Reading a minibinder interface on a TerB family protein

The surface this binder covers is mostly helical, with exposed hydrophobic side chains, a few charges and some stretches of loop. It belongs to a TerB family tellurite resistance protein from Flavobacteriia, possibly a single domain of it. The binder is a 90-residue minibinder that meets it mainly with its second helix and first two strands.

Target sequence: MKDYKTNWTKDEFKAYLLIYCANADFDESKEEKTFIKSHTTIENFDDIQREFDEDSDFTSIQKIQWSLNNHGYTESETEVLLQDIKDLFVSDHHYTLLERNIYTVLKRLFKS

Starting binder: DLISLLEKANKKAVKILLKEDPEIKTYGQLLFNLFLEDVLEEEGLEEIEFAFKFKAKNGNKFLVYIEASADGSVSFDDEDGGYSVEIEKR

Structure prediction before any mutation:
């Protein structure tokens, strides 16, 4: 079994998660990138972006699932993450079917 | 399961997709199962639209779109004639 362990801090995980969501409909916009940078306090955003760019979506979701479990997010903490994801999706006024579907999936994934 | 549903609707598209990246099967199945768990908690469902983007390890991107309708309940039986499947390489 292949492990998808990460060494992310919580802020690095949040940045990766938001990047994954921003790419749910193929392209990360400038508005979405600005949103992510303003909602995380990391100095290595470009490193996290590069890691995502090199990952398949299958690898990405596995890393997200592992990191969520490793950091021990509470139900209230996952609700904050989901709200940030929702805000990301509506930030450019284009809340698409792809984004709605990923939000639904992540909501279920976070409830475990 | 997603692959069974897709095969009933469009076997040719499934064969092409699986030759490109076998990970899309596992990814799509995970996403679809989680989506269904949330949707099936809702009552009165008549139609389901589900789409996801998949970026493969080699950078190739695919759009998978599924539309299904239920006769008073959620049903993915191909005999109902409500399935529509589209797979697009981007």
């Amino acid at each position: 079994m292949k492990d998808y362990k990460t060494n992310w801090t919580k802020d690095e995980f949040k940045a990766y998660l938001l990047i994954y969501c921003a790419n749910a409909d193929f392209d990360e916009s400038k508005e979405e990138k600005t949103f992510i940078k303003s909602h995380t306090t990391i100095e290595n955003f470009d490193d996290i972006q590069r890691e995502f760019d090199e990952d398949s979506d299958f690898t990405s979701i596995q890393k997200i699932q592992w990191s969520l479990n490793n950091h021990g997010y509470t139900e209230s903490e996952t609700e904050v993450l989901l709200q940030d994801i929702k805000d990301l999706f509506v930030s450019d006024h284009h809340y698409t079917l792809l984004e709605r579907n990923i939000y639904t999936v992540l909501k279920r994934l976070f409830k475990s | 399961d997603l692959i069974s549903l897709l095969e009933k609707a469009n076997k040719k598209a499934v064969k092409i997709l699986l030759k490109e990246d076998p990970e899309i099967k596992t990814y799509g199945q995970l996403l679809f199962n989680l989506f269904l768990e949330d949707v099936l908690e809702e009552e009165g469902l008549e139609e389901i639209e589900f789409a996801f983007k998949f970026k493969a390890k080699n950078g190739n991107k695919f759009l998978v779109y599924i539309e299904a309708s239920a006769d008073g309940s959620v049903s993915f039986d191909d005999e109902d004639g409500g399935y529509s499947v589209e797979i697009e390489k981007r």

The binder's helix lies across target residues F58, I61, V105 and R108, while its strands cover F26, D57, L97, L98 and N101. Nothing here is measured in a lab: both structures and outcomes are computed. Each mutant is built on the best design so far, the baseline, and compared with it. Replacements are always in the binder.

The first mutant is L63H, on the second strand, where the leucine rests against the target's F26 and L98. It is predicted to lower affinity sharply, and no reliable bound arrangement emerges. A polar imidazole is probably a poor substitute for leucine between two hydrophobic side chains.

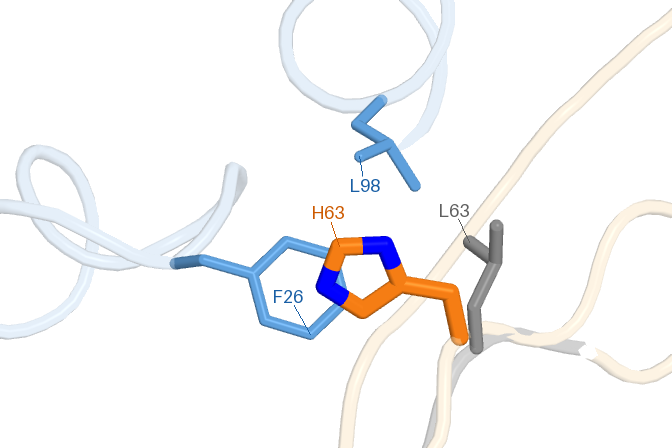
L63H laid onto the earlier design's pose near target F26 and L98, with the old side chain gray, the new one orange and the target's residues blue. Here and below, any dashes link polar atoms that lie close in one sampled model; the text follows the consensus of the predictions, so the two can differ.

Next come L34R, K53R and R90Y together. L34, in the helix, touches the target's V105, R108 and L109. K53, on the first strand, hydrogen bonds to the backbone of target N23, lies against A24 and F26, and forms a salt bridge with D57. R90, at the binder's tail, touches target F26. The modeled complex suggests looser binding. The binder sits differently: R34 only grazes the target's I61, Q62 and Q65, Y90 has no lasting contact, and R53 keeps F26 and D57 while reaching F52, D55, S56 and S60. Putting a charge on the hydrophobic patch beside target R108 may be the problem, though nothing isolates it.

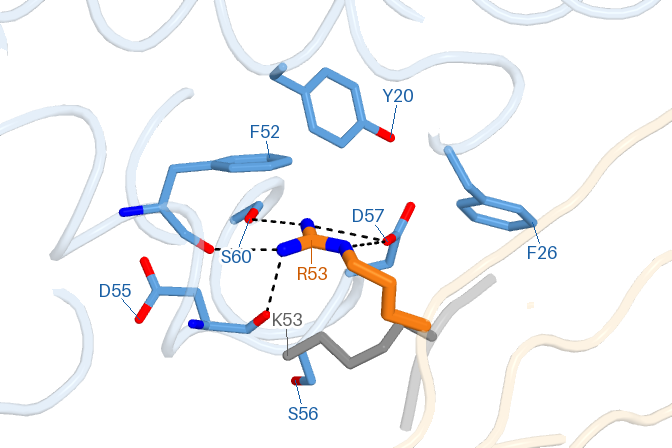
K53R, with the old binder laid onto the new pose, among target residues including F26, F52, D55 and D57.

Another mutant combines F35T, F62M and R90W. F35, in the helix, touches target T104, while F62 on the second strand skims target F26 and R90 leans on it. The predicted verdict is that binding worsens. M62 and W90 meet F26 much as their predecessors do, but T35 makes no stable contact. The helix also loses contacts with the target's I61, L109 and K107, so it may be less well seated.

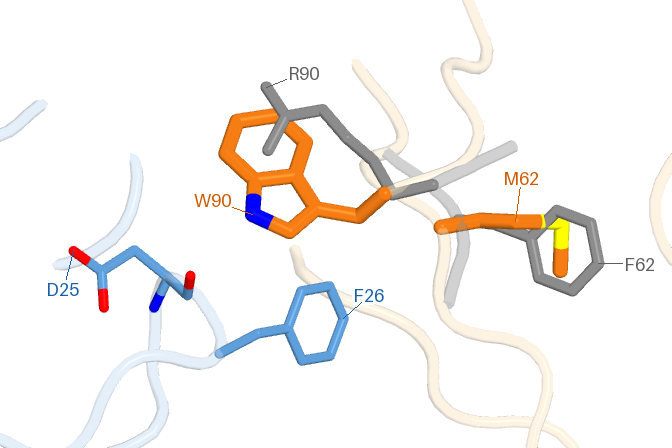
R90W and F62M beside target D25 and F26.

A56L enlarges a first-strand residue that only brushes target S56. Here binding is predicted to be weaker than the baseline's. The leucine gains no real contact, and the binder's E23, L30 and L34 lose their links to target S56, I61 and L109, respectively. The extra bulk may shift the helix indirectly.

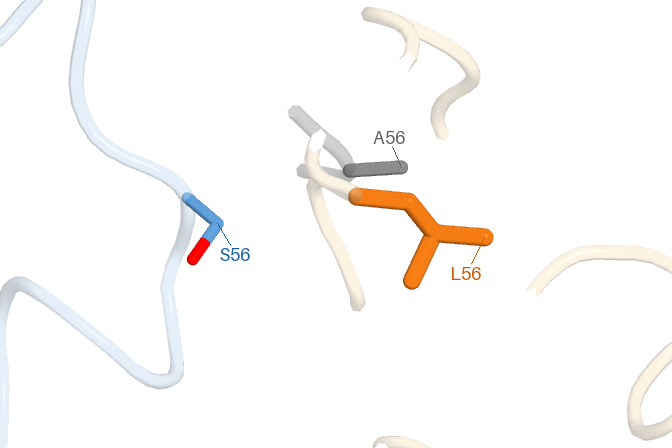
A56L next to target S56.

L30F, A51F and F52Q follow. L30, in the helix, touches target I61. On the first strand, A51 sits against target L97 and L98 and hydrogen bonds through its backbone to N101, while F52 hardly reaches L98. The predicted effect is that binding gets much weaker. The complex is too uncertain to read contacts from. The new rings could crowd the interface, or losing the binder's F52 could unsettle its fold.

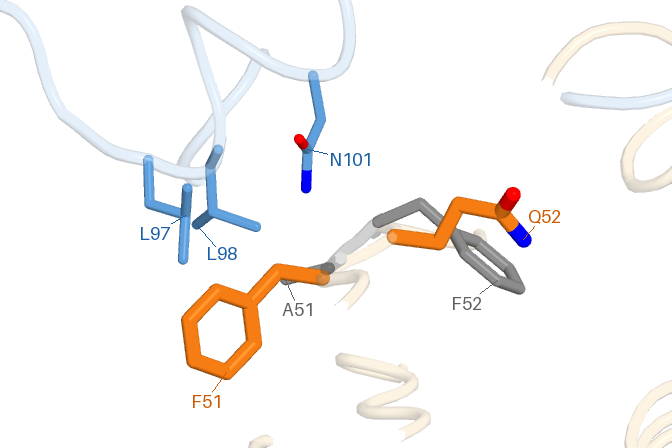
A51F and F52Q near target L97, L98 and N101.

The next mutant carries F35L, F54Y and K57H. F35 touches target T104, F54 on the first strand touches target D57, and K57, in a loop, grazes target S56. Its predicted binding parallels the baseline's. L35 keeps T104, Y54 adds target F58, and H57 hydrogen bonds to S56. Meanwhile the binder's E23 loses its own bond to S56 and D38 loses its salt bridge to target K107, so gains and losses may cancel.

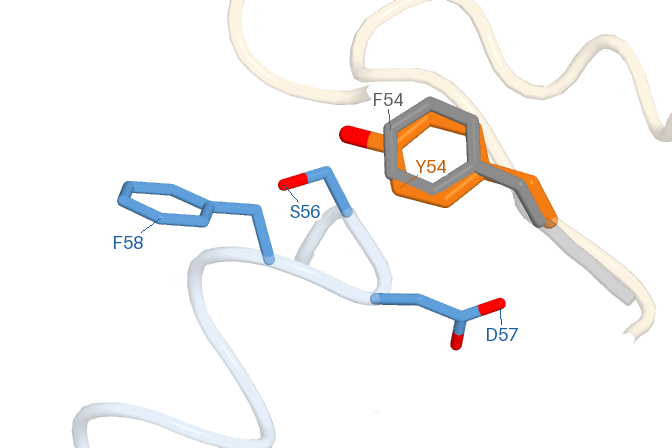
F54Y beside target S56, D57 and F58.

E37D shortens a helix residue that lies against target R108 and forms a salt bridge with it. The replacement is predicted to preserve affinity. The aspartate still touches R108, with a backbone hydrogen bond in place of the bridge. That particular bridge seems dispensable, perhaps because the binder's E41 also pairs with R108.

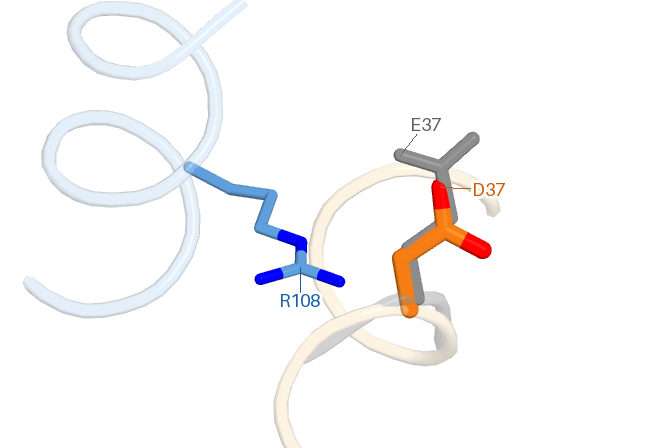
E37D beside target R108.

E37W, F52I and R90W then replace that same partner of target R108, the strand residue that skims target L98, and the tail residue on target F26. Modeling suggests that this mutant loosens binding greatly. It yields no trustworthy placement of the binder, so contacts cannot say which replacement is responsible.

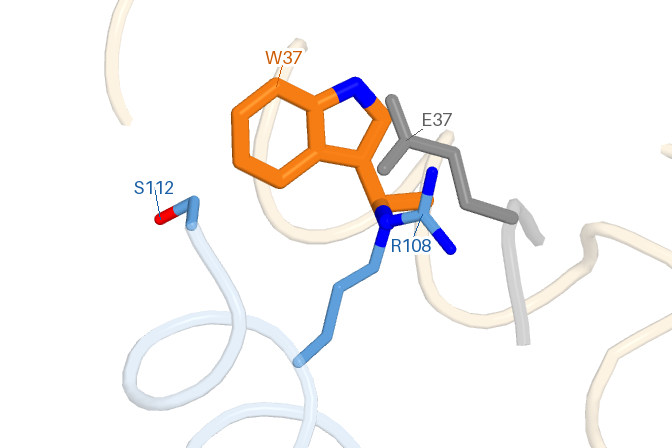
E37W near target R108 and S112.

I24V trims a methylene group from a helix residue that has no consistent contact with the target. The computed verdict is improved binding, and this mutant becomes the baseline. V24 stays clear of the target too, and the binder's E23 loses its hydrogen bond to target S56. The contacts do not explain the gain, though a subtle change in the binder's own packing is possible.

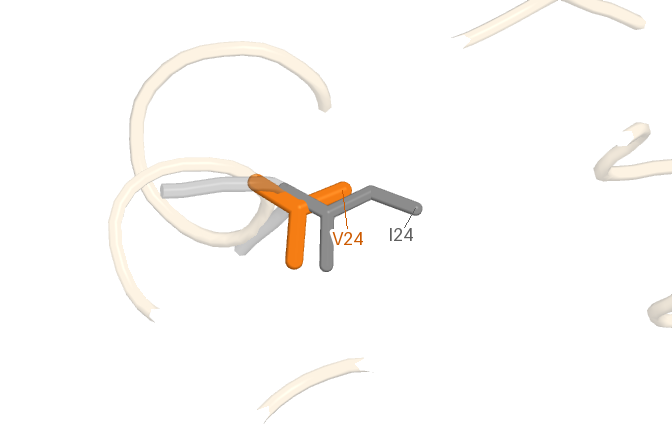
I24V, with no target residue close enough to be drawn.

On this baseline, K53R is tried alone, replacing the lysine that engages the target's N23, A24, F26 and D57. Its binding is predicted to be weaker. Arginine keeps all those partners, and the binder's R90 gains a hydrogen bond to the backbone of target D25. However, the binder's F54 and Y65 slip off target D57 and L97. In this setting, the larger head group may nudge the strands out of place.

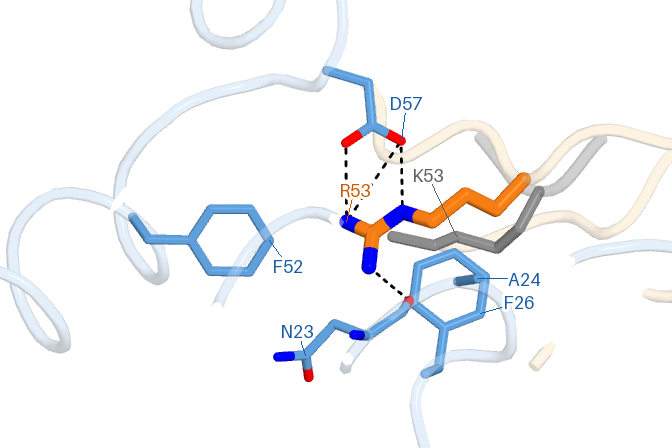
K53R among target N23, A24, F26, F52 and D57.

E37Y, F54W and Y65F change residues that touch the target's R108, D57 and L97, respectively, with Y65 doing so from the second strand. The expected effect is that binding gets much weaker. Y37 still lies against R108, but W54 only grazes F26 and D57, and F65 has no lasting contact. The binder's K53 also loses its hydrogen bond to target N23, which suggests that the strands fit less closely.

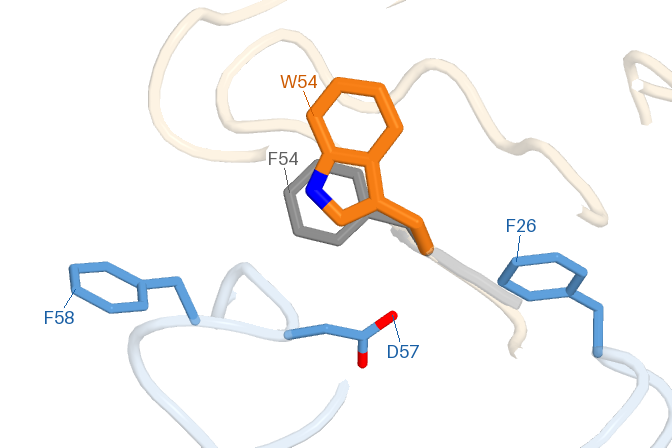
F54W near target F26, D57 and F58.

D38Q, A51L and L63M come next. In this baseline, D38 in the helix touches target T104 and forms salt bridges with K107 and R108. A51 meets the target's L97, L98 and N101, and L63 meets F26 and L98. This mutant is predicted to underperform the baseline. L51 and M63 keep the old contacts, while Q38 keeps T104 but trades the bridges for a hydrogen bond to R108. The binder's Y27 loses its hydrogen bond to target Y20, and both Y27 and L30 come off I61. Lost charge or added bulk could each contribute.

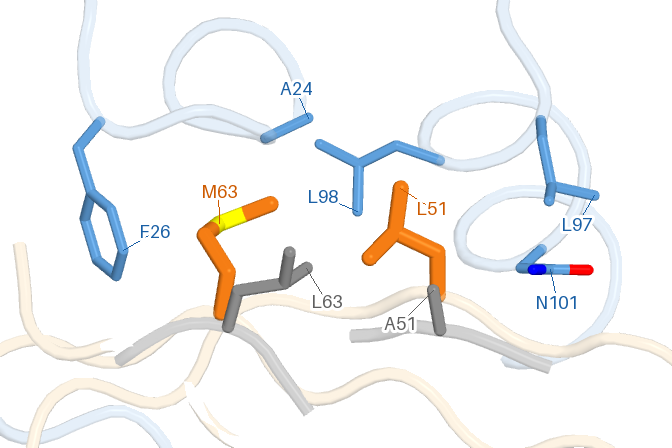
A51L and L63M among target A24, F26, L97, L98 and N101.

K53S puts a small polar residue in place of the lysine that reaches the target's N23, A24, F26 and D57. It is predicted to lower affinity. Serine hydrogen bonds to the backbone of A24 and still touches F26, but the bond to N23 and the salt bridge to D57 are gone. The site appears to want both length and positive charge.

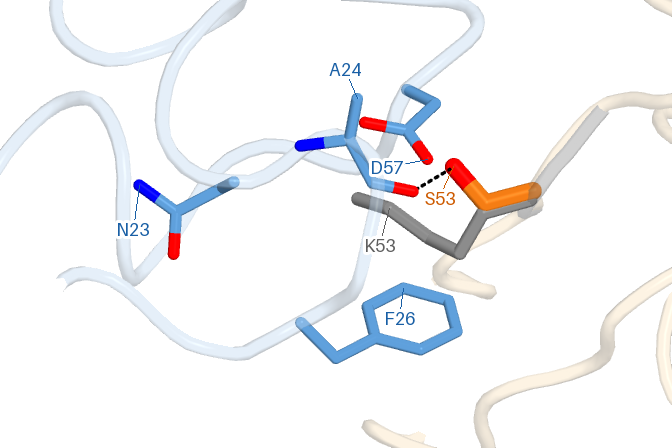
K53S near target N23, A24, F26 and D57.

E23H, L34Y and L40R all fall in the second helix. E23 touches target F58, L34 covers the target's V105, R108 and L109, and L40 has no regular partner on the target. The modeled complex points to tighter binding, and all three replacements carry into the new baseline. H23 and Y34 keep the same partners, and R40 stays out of the interface. The binder's K53 gains contact with target Y20 and N23, including a hydrogen bond to the Y20 backbone, while its F35, F54 and Y65 lose target T104, D57 and L97. Rings may cover the hydrophobic patches better, but no single replacement can take the credit.

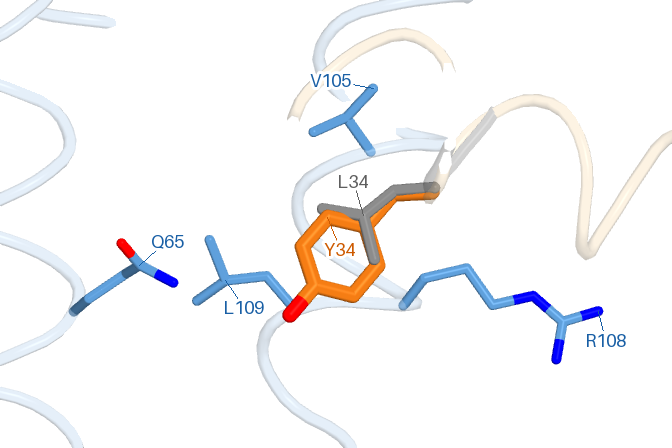
L34Y beside target Q65, V105, R108 and L109.

The following mutant combines K53R, F54I and K57P. K53 now bonds to the backbones of target Y20 and N23, alongside its contacts with A24, F26 and D57. F54 only skims the target's F26, D57 and F58, and K57 skims S56. The predicted verdict is worse binding. R53 loses Y20, I54 remains peripheral, and P57 settles against S56. The binder's R90 gains a salt bridge with target D27, but T26, Y27 and L30 lose links to target F58, Y20 and I61, suggesting a loosened helix.

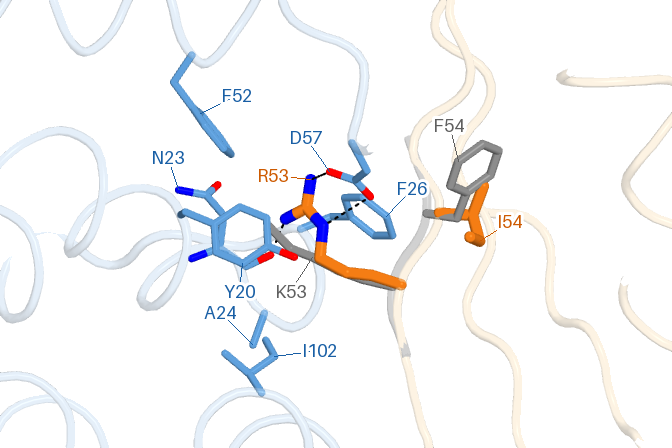
K53R and F54I among target residues including Y20, N23, F26 and D57.

K53R is also tried alone on this baseline, again replacing the lysine that spans the target's Y20, N23, A24, F26 and D57. Here predicted binding is on par with the baseline's. Arginine gives up Y20 but keeps the N23 hydrogen bond, A24, F26 and the D57 salt bridge, while the binder's F35 loses a contact with target N101. Arginine's cost thus seems to depend on its surroundings, and the previous drop probably involves F54I or K57P.

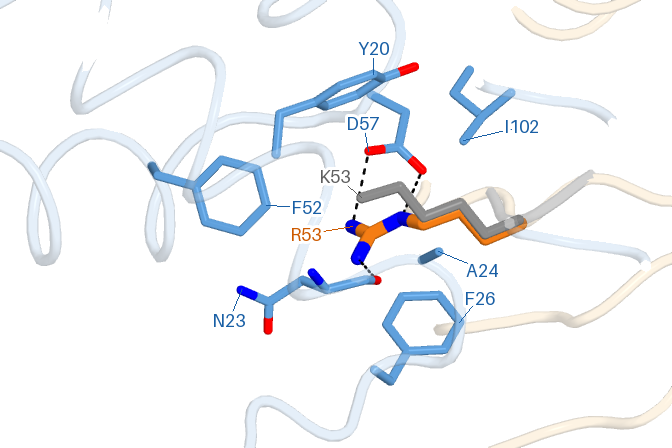
K53R among target residues including Y20, N23, A24, F26 and D57.

The best design overall carries E23H, I24V, L34Y and L40R. It is predicted to bind far better than the start, with a confidently modeled interface.

Final binder: DLISLLEKANKKAVKILLKEDPHVKTYGQLLFNYFLEDVREEEGLEEIEFAFKFKAKNGNKFLVYIEASADGSVSFDDEDGGYSVEIEKR

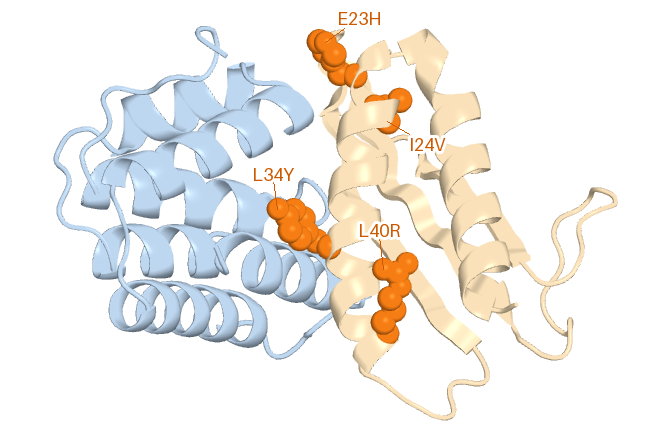
The whole final complex, with the target pale blue, the binder pale orange and the side chains that differ from the start as orange spheres.

The predictions favor a binder whose helix covers two hydrophobic patches. The binder's H23, T26, Y27 and L30 cover target F58 and I61, with Y27 hydrogen bonding to Y20. Its L31 and Y34 cover target V105, and Y34 extends to L109. Acidic residues at binder positions 38 and 41 pair with target R108, while position 37 tolerates either glutamate or aspartate.

On the strands, the predictions favor lysine at 53, long enough to reach the target backbone at Y20 and N23 and charged to pair with D57. Arginine there is at best a match. The binder's K55 adds hydrogen bonds to the target backbone from F52 to D57, A51 sits against target L97 and L98, and position 63 needs a hydrophobic residue such as leucine to meet F26 and L98.

The clearest things to avoid are histidine at binder position 63, serine at 53 and leucine at 56. Aromatics at 37, larger residues at 51, arginine at 34 and replacements of the binder's F52 also appear only in mutants with weaker predicted binding, though always alongside other changes.